Shaping a minibinder against a fungal DUF7770 protein

The surface covered by this binder was a stretch of beta strands bordered by loops, with hydrophobic side chains lying among polar and charged ones. It belonged to a DUF7770 domain-containing protein from Aspergillaceae. All structures and outcomes here were computed by prediction, and none was measured in an experiment.

The target sequence: MNFQPPTFQAVRFIRSTEKETILNSNVLLLYAVGGETLSEGGNHWCLYLDIGLGQSVCIDITPSYNVPGVKIPGGSKAFMLISILPSLSFVSAKKSVGMQVRAGAKVKDFVDLLIQKNRHRYKFNAQGQGCRYWTDDQITLFQKSGLIVNSSQILEAREAILTKYPSLVRYPLVIGNYY

The starting minibinder, 75 residues long: MEFTKEEVIELAEKLRPFIFIPPSLSDKEDLAEYFSIILAPPNPYFDKVLEKVSNEKEKKLVRQLRKLYEKRRKQ

At the start, a binder loop lay across the strands, with Phe20 against target His44 and Thr62 and Pro22 against target Leu81. The binder's second helix covered target Ile14, Arg15 and Phe79, and its third helix met the target loop around Tyr65.

The first design combined E29Q in the second helix with Y45F in the third, and the prediction was essentially unchanged. Glutamine rested against target Arg15 as glutamate had, suggesting that the charge mattered little. Phenylalanine kept the contact with target Tyr65 but lost Ile72. The starting sequence remained the running best.

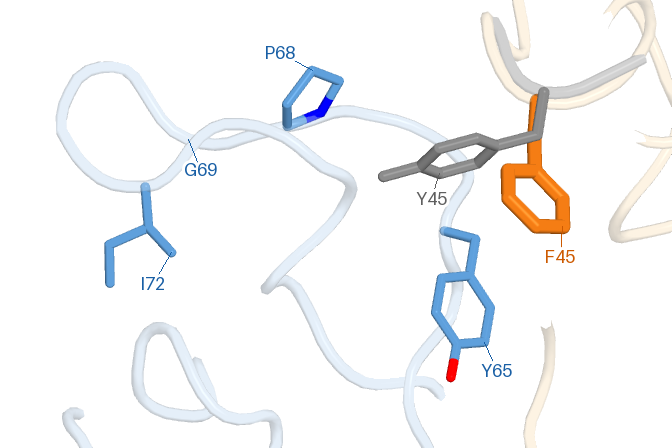
Y45F beside target Tyr65 and Ile72, with the old side chain gray, the new one orange and target residues blue. Here and below, any dashes link polar atoms that lie close in one sampled model; only those that persist from model to model count as bonds in the text.

Pairing F20Y in the loop with E33Y in the second helix brought a predicted loss. Phe20 had sat against target His44, Thr62 and Pro63, while Glu33 had hydrogen bonded to target Ser16. The variant could not be placed reliably, and either replacement might have been responsible.

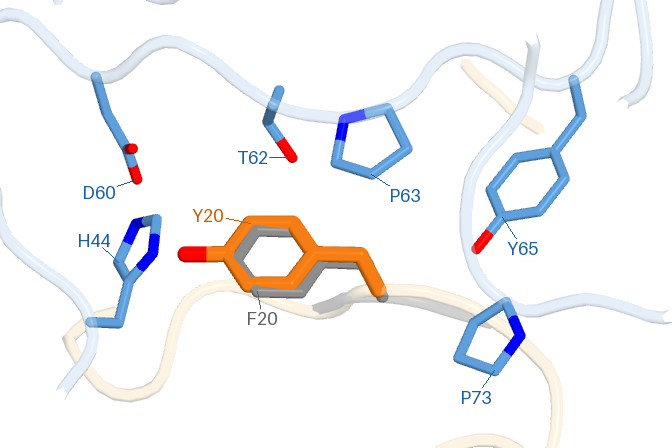
F20Y overlaid on the earlier pose, near target His44, Thr62 and Pro63.

With D30S in the second helix and P44Y in the third, the next design outperformed the running best in silico. Serine gave up a salt bridge to target Arg15. Where proline had touched target Asn66, Tyr44 lay against Val67 and Pro68 and formed a backbone hydrogen bond with Tyr65. Proline lacks an amide hydrogen, so replacing it may have helped the backbones pair, though neither change was tested alone. Both were carried forward.

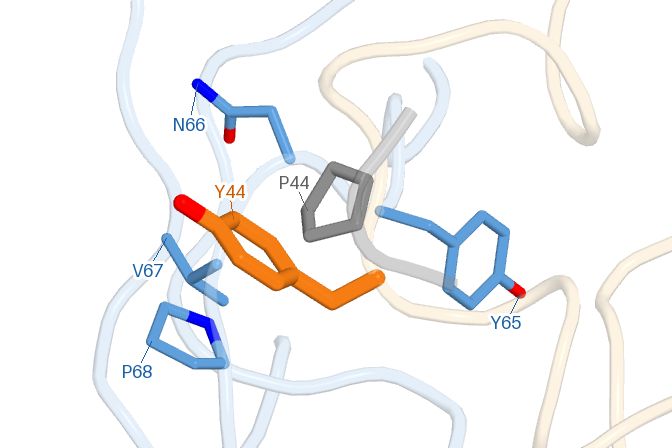
P44Y alongside the target loop from Tyr65 to Pro68.

F18I, in the first helix, produced a large predicted loss. Phenylalanine had leaned on target Ile72, whereas isoleucine found no lasting partner. The binder shifted, and its Ile19, Phe20 and Ile38 lost contacts with target Tyr65. The ring's longer reach probably helped brace this region.

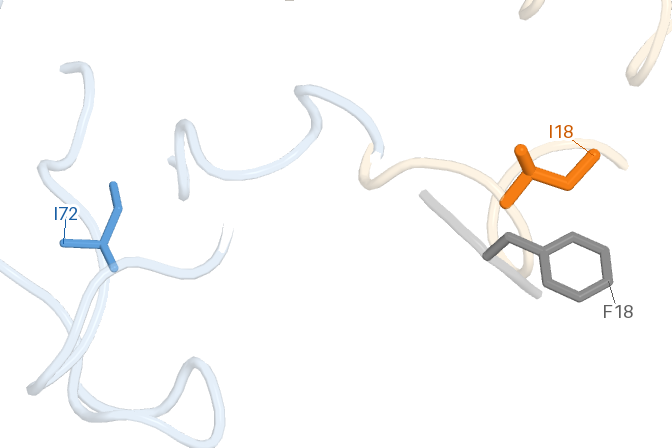
F18I next to target Ile72.

The loop replacement S24A underperformed in silico. Alanine still touched target Cys58 and Leu85 but could not make serine's hydrogen bond to Ser83. The binder moved and again lost contacts with target Tyr65, suggesting that a hydroxyl here helped position the loop.

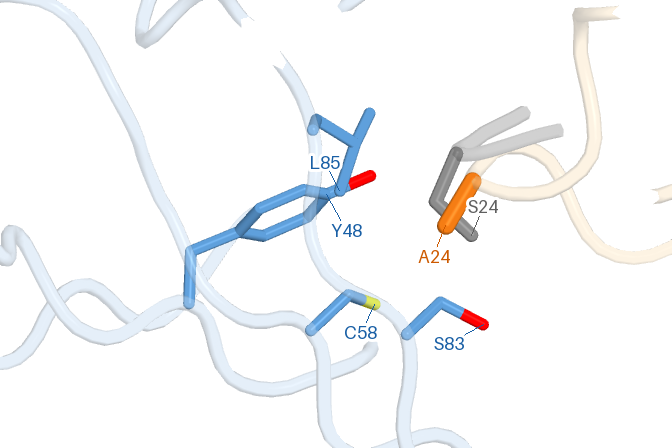
S24A among target Cys58, Ser83 and Leu85.

I37N in the second helix, together with Y45F, gave a large predicted loss. Ile37 had nestled against target Arg12, Ile14 and Phe79, and no dependable arrangement emerged for the variant. Since Y45F had been tolerated earlier, the likelier cause was putting a polar amide on a largely hydrophobic patch.

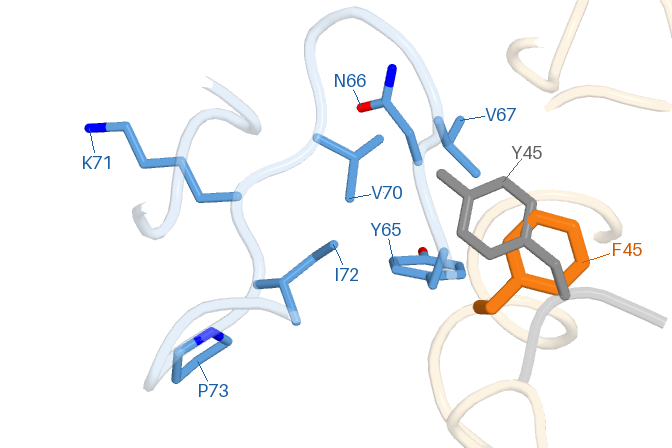
Y45F near target Tyr65, Val67 and Ile72.

Next came P41G, in the loop after the second helix, and Y69E, in the fourth helix, for a predicted gain. Tyr69 had only grazed target Arg12, but glutamate formed a salt bridge with it. Gly41 brushed target Pro5, where proline had made no stable contact. Binder Ala40 and Arg73 also gained contacts with target Pro6, and binder Arg66 with target Phe3. Charge pairing, a more flexible loop, or both may have brought the target's N-terminal segment within reach. This became the running best.

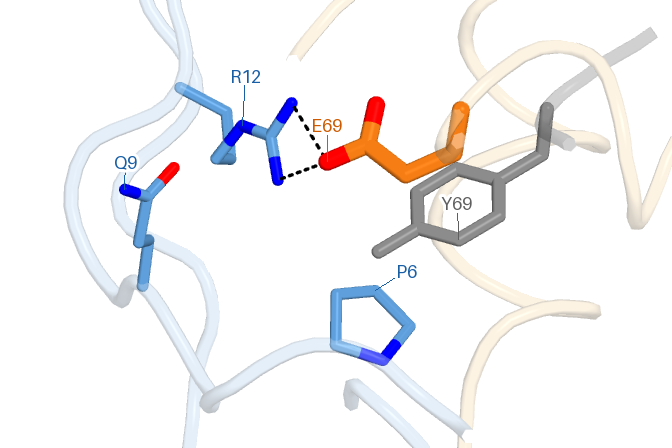
Y69E with target Pro6, Gln9 and Arg12.

R73E, a charge reversal in the fourth helix, underperformed by a wide margin in silico. Arginine had hydrogen bonded to target Gln9 and the backbone of Thr7. Glutamate kept only the contact with target Pro6, and binder Ala40 and Arg66 lost their new contacts. Arginine's length and hydrogen bond donors apparently outweighed any repulsion from nearby target Arg12.

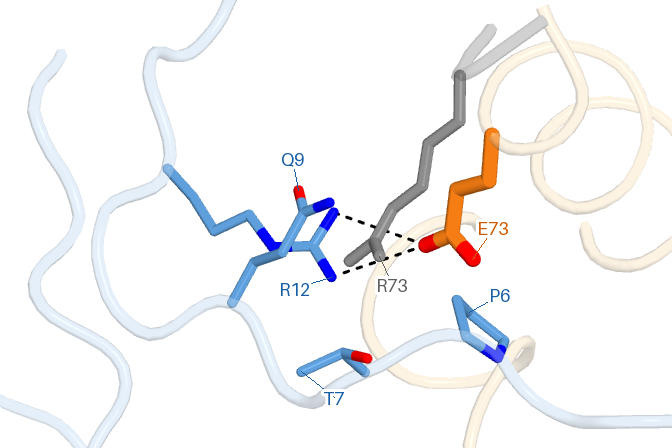
R73E facing target Pro6, Thr7, Gln9 and Arg12.

Trimming the second and third helices with I38V and Y45G led to a predicted loss. Valine lost isoleucine's faint contact with target Phe79, and glycine removed the ring that had rested on target Tyr65. Farther away, binder Arg73 rearranged its contacts and the Glu69 salt bridge disappeared. Lost packing or glycine's weak helix preference could have contributed.

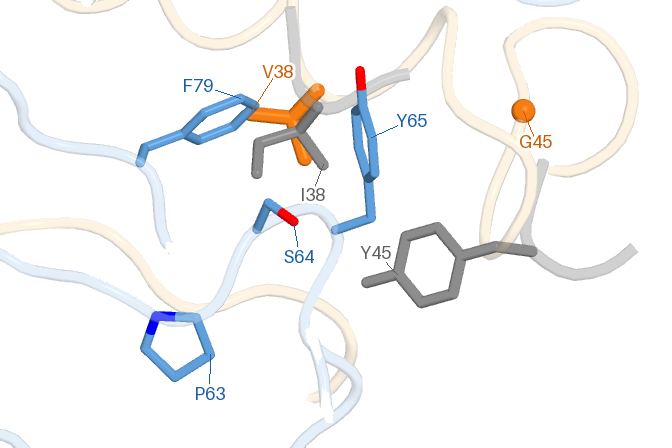
I38V and Y45G around target Tyr65 and Phe79.

Y44P and E69Y restored two starting residues, and the predicted loss was large. Position 44 exchanged a light touch on target Tyr65 for one on Val67, while Tyr69 could not replace the salt bridge to target Arg12. The binder shifted and lost contacts with target Phe3 and Pro6. The share of each reversal remained unresolved.

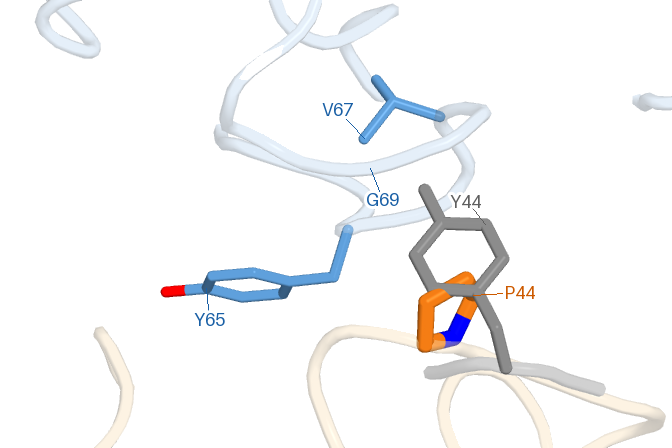
Y44P beside target Tyr65, Val67 and Gly69.

A design carrying P22Q in the loop over the strands greatly underperformed in silico. Proline had sat on target Leu81, and the glutamine variant had no trustworthy placement. Proline restricts the backbone, so it may have held the loop in a suitable shape.

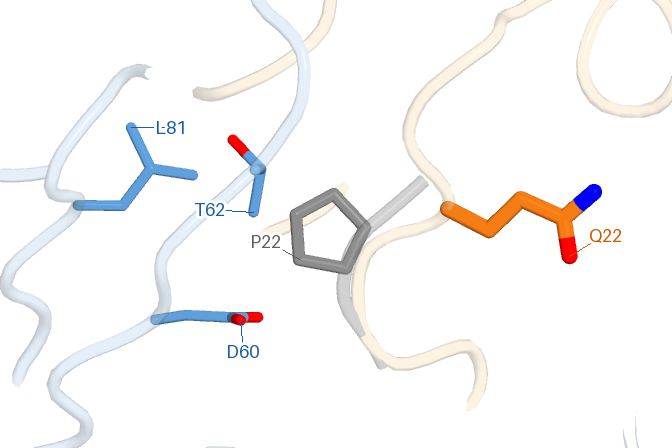
P22Q superimposed on the earlier pose, with target Asp60, Thr62 and Leu81.

E69Y with R72K, both in the fourth helix, caused a large predicted loss. Glu69 had paired with target Arg12, and Arg72 had held a like charge near it. Neither new residue engaged the target steadily, and the shifted binder lost contacts with target Phe3, Pro6 and Leu85. Both designs containing E69Y had now fared poorly, which implicated the salt bridge without isolating it.

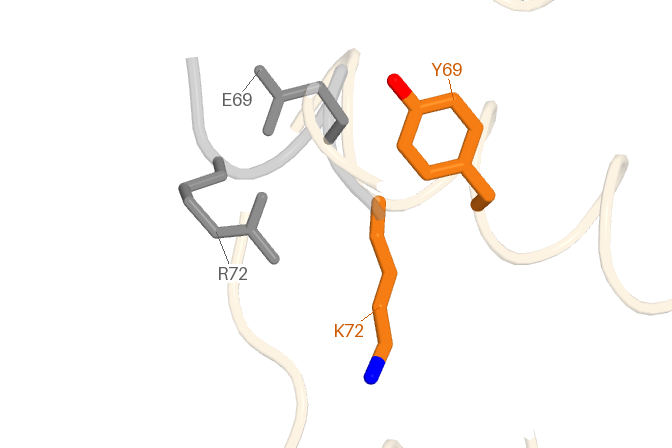
E69Y and R72K, with the old binder laid onto the new pose.

In the same helix, E70W and R73N together underperformed heavily in silico. Glu70 had only skimmed target Phe3, while Arg73 had bonded to target Thr7 and Gln9. The resulting complex was too uncertain to interpret. Losing arginine was a plausible cause, given R73E, but the bulky tryptophan could not be excluded.

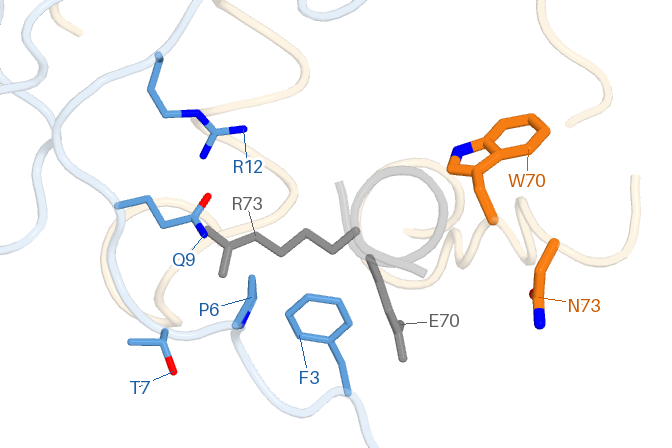
R73N and E70W overlaid on the earlier pose, near target Phe3, Thr7 and Gln9.

P22V, back in the loop, resulted in a large predicted loss. Valine might have preserved proline's hydrophobic contact with target Leu81, yet no convincing placement appeared. With polar and nonpolar substitutes both disfavored, proline's backbone geometry seemed the important property.

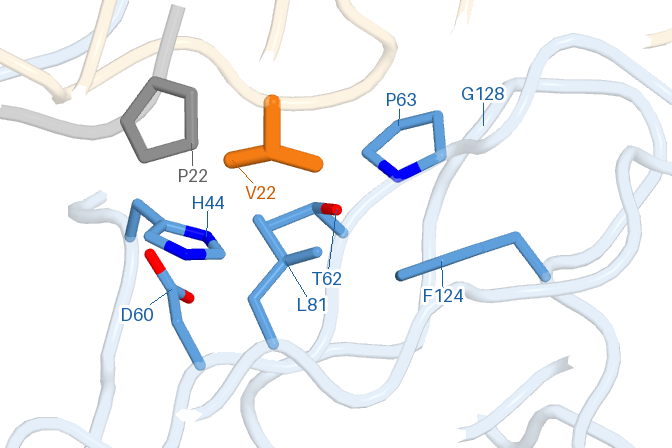
P22V on the earlier pose, among target His44, Thr62 and Leu81.

S24E in the loop and S30N in the second helix sharply underperformed in silico. Ser24 had touched target Cys58 and Leu85, and Ser30 had lightly met target Ile14 and Arg15. No reliable new contacts were available to explain the result, although a carboxylate at position 24 might have been repelled by target Asp60.

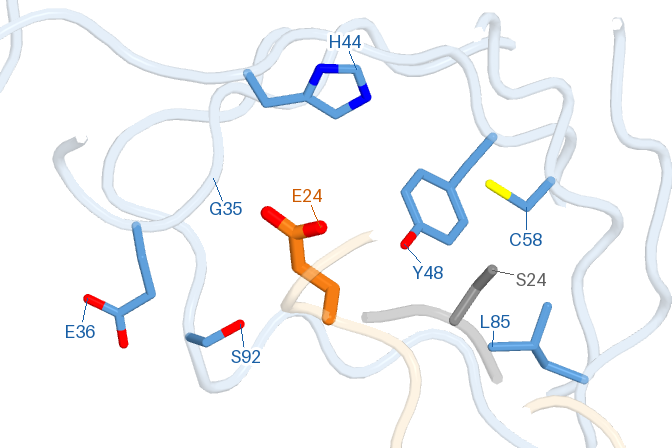
S24E set onto the earlier pose, near target Tyr48, Cys58 and Leu85.

At the same loop position, S24Y delivered a predicted gain. Tyrosine retained serine's contacts with target Cys58 and Leu85, and it also lay against Asp60 and hydrogen bonded to it. A ring bearing a neutral hydroxyl seemed suited to this mixed patch, offering a donor that alanine and glutamate lacked. The replacement was kept.

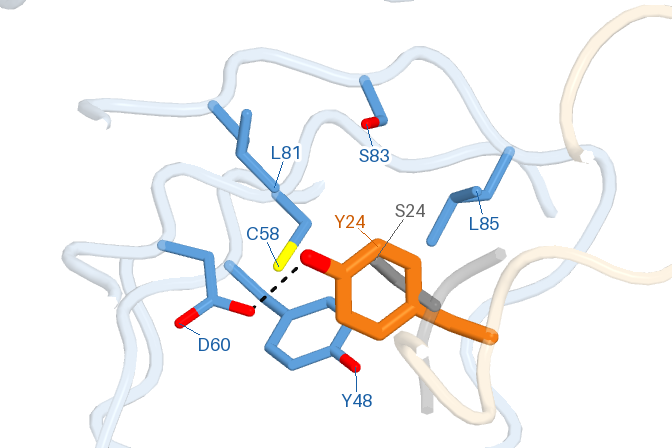
S24Y with target Cys58, Asp60 and Leu85.

That design was the best overall, carrying S24Y, D30S, P41G, P44Y and Y69E. It far outperformed the starting design in silico, and its interface was predicted with confidence.

The final sequence: MEFTKEEVIELAEKLRPFIFIPPYLSDKESLAEYFSIILAGPNYYFDKVLEKVSNEKEKKLVRQLRKLEEKRRKQ

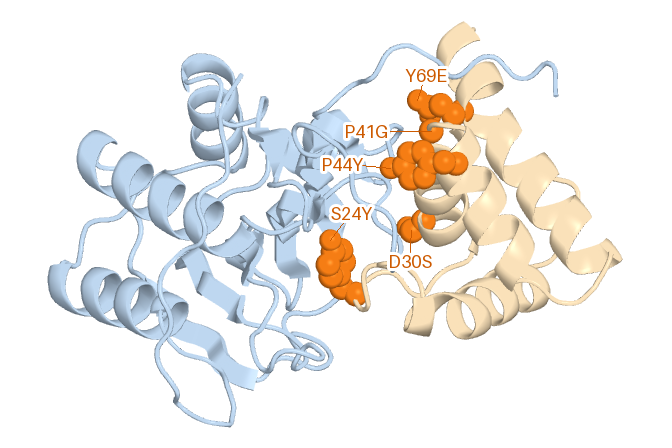
The whole final complex, with the target pale blue, the binder pale orange and side chains that differ from the start as orange spheres.

Over the target's strands, the predictions favored hydrophobic cover with well-placed hydrogen bonds. Binder Phe20 lay on target His44 and Thr62, and binder Tyr34 and Ile37 together covered target Ile14, Phe79 and Leu81. An aromatic donor at binder position 24 reached target Asp60, binder Glu33 bonded to target Ser16, and proline was preferred at binder position 22. Along the target loop from Tyr65 to Ile72, the favored binder carried aromatic rings at 18, 44 and 45. Near the target's N terminus, it offered an acid at 69 for Arg12 and an arginine at 73 for Thr7 and Gln9.

The predictions argued most directly against replacing binder Pro22, shrinking Phe18 to isoleucine, removing the hydroxyl at 24 or reversing the charge at 73. Less certainly, because the replacements came in pairs, they disfavored a polar residue at 37, an acid at 24, proline at 44, glycine at 45 and loss of the acid at 69.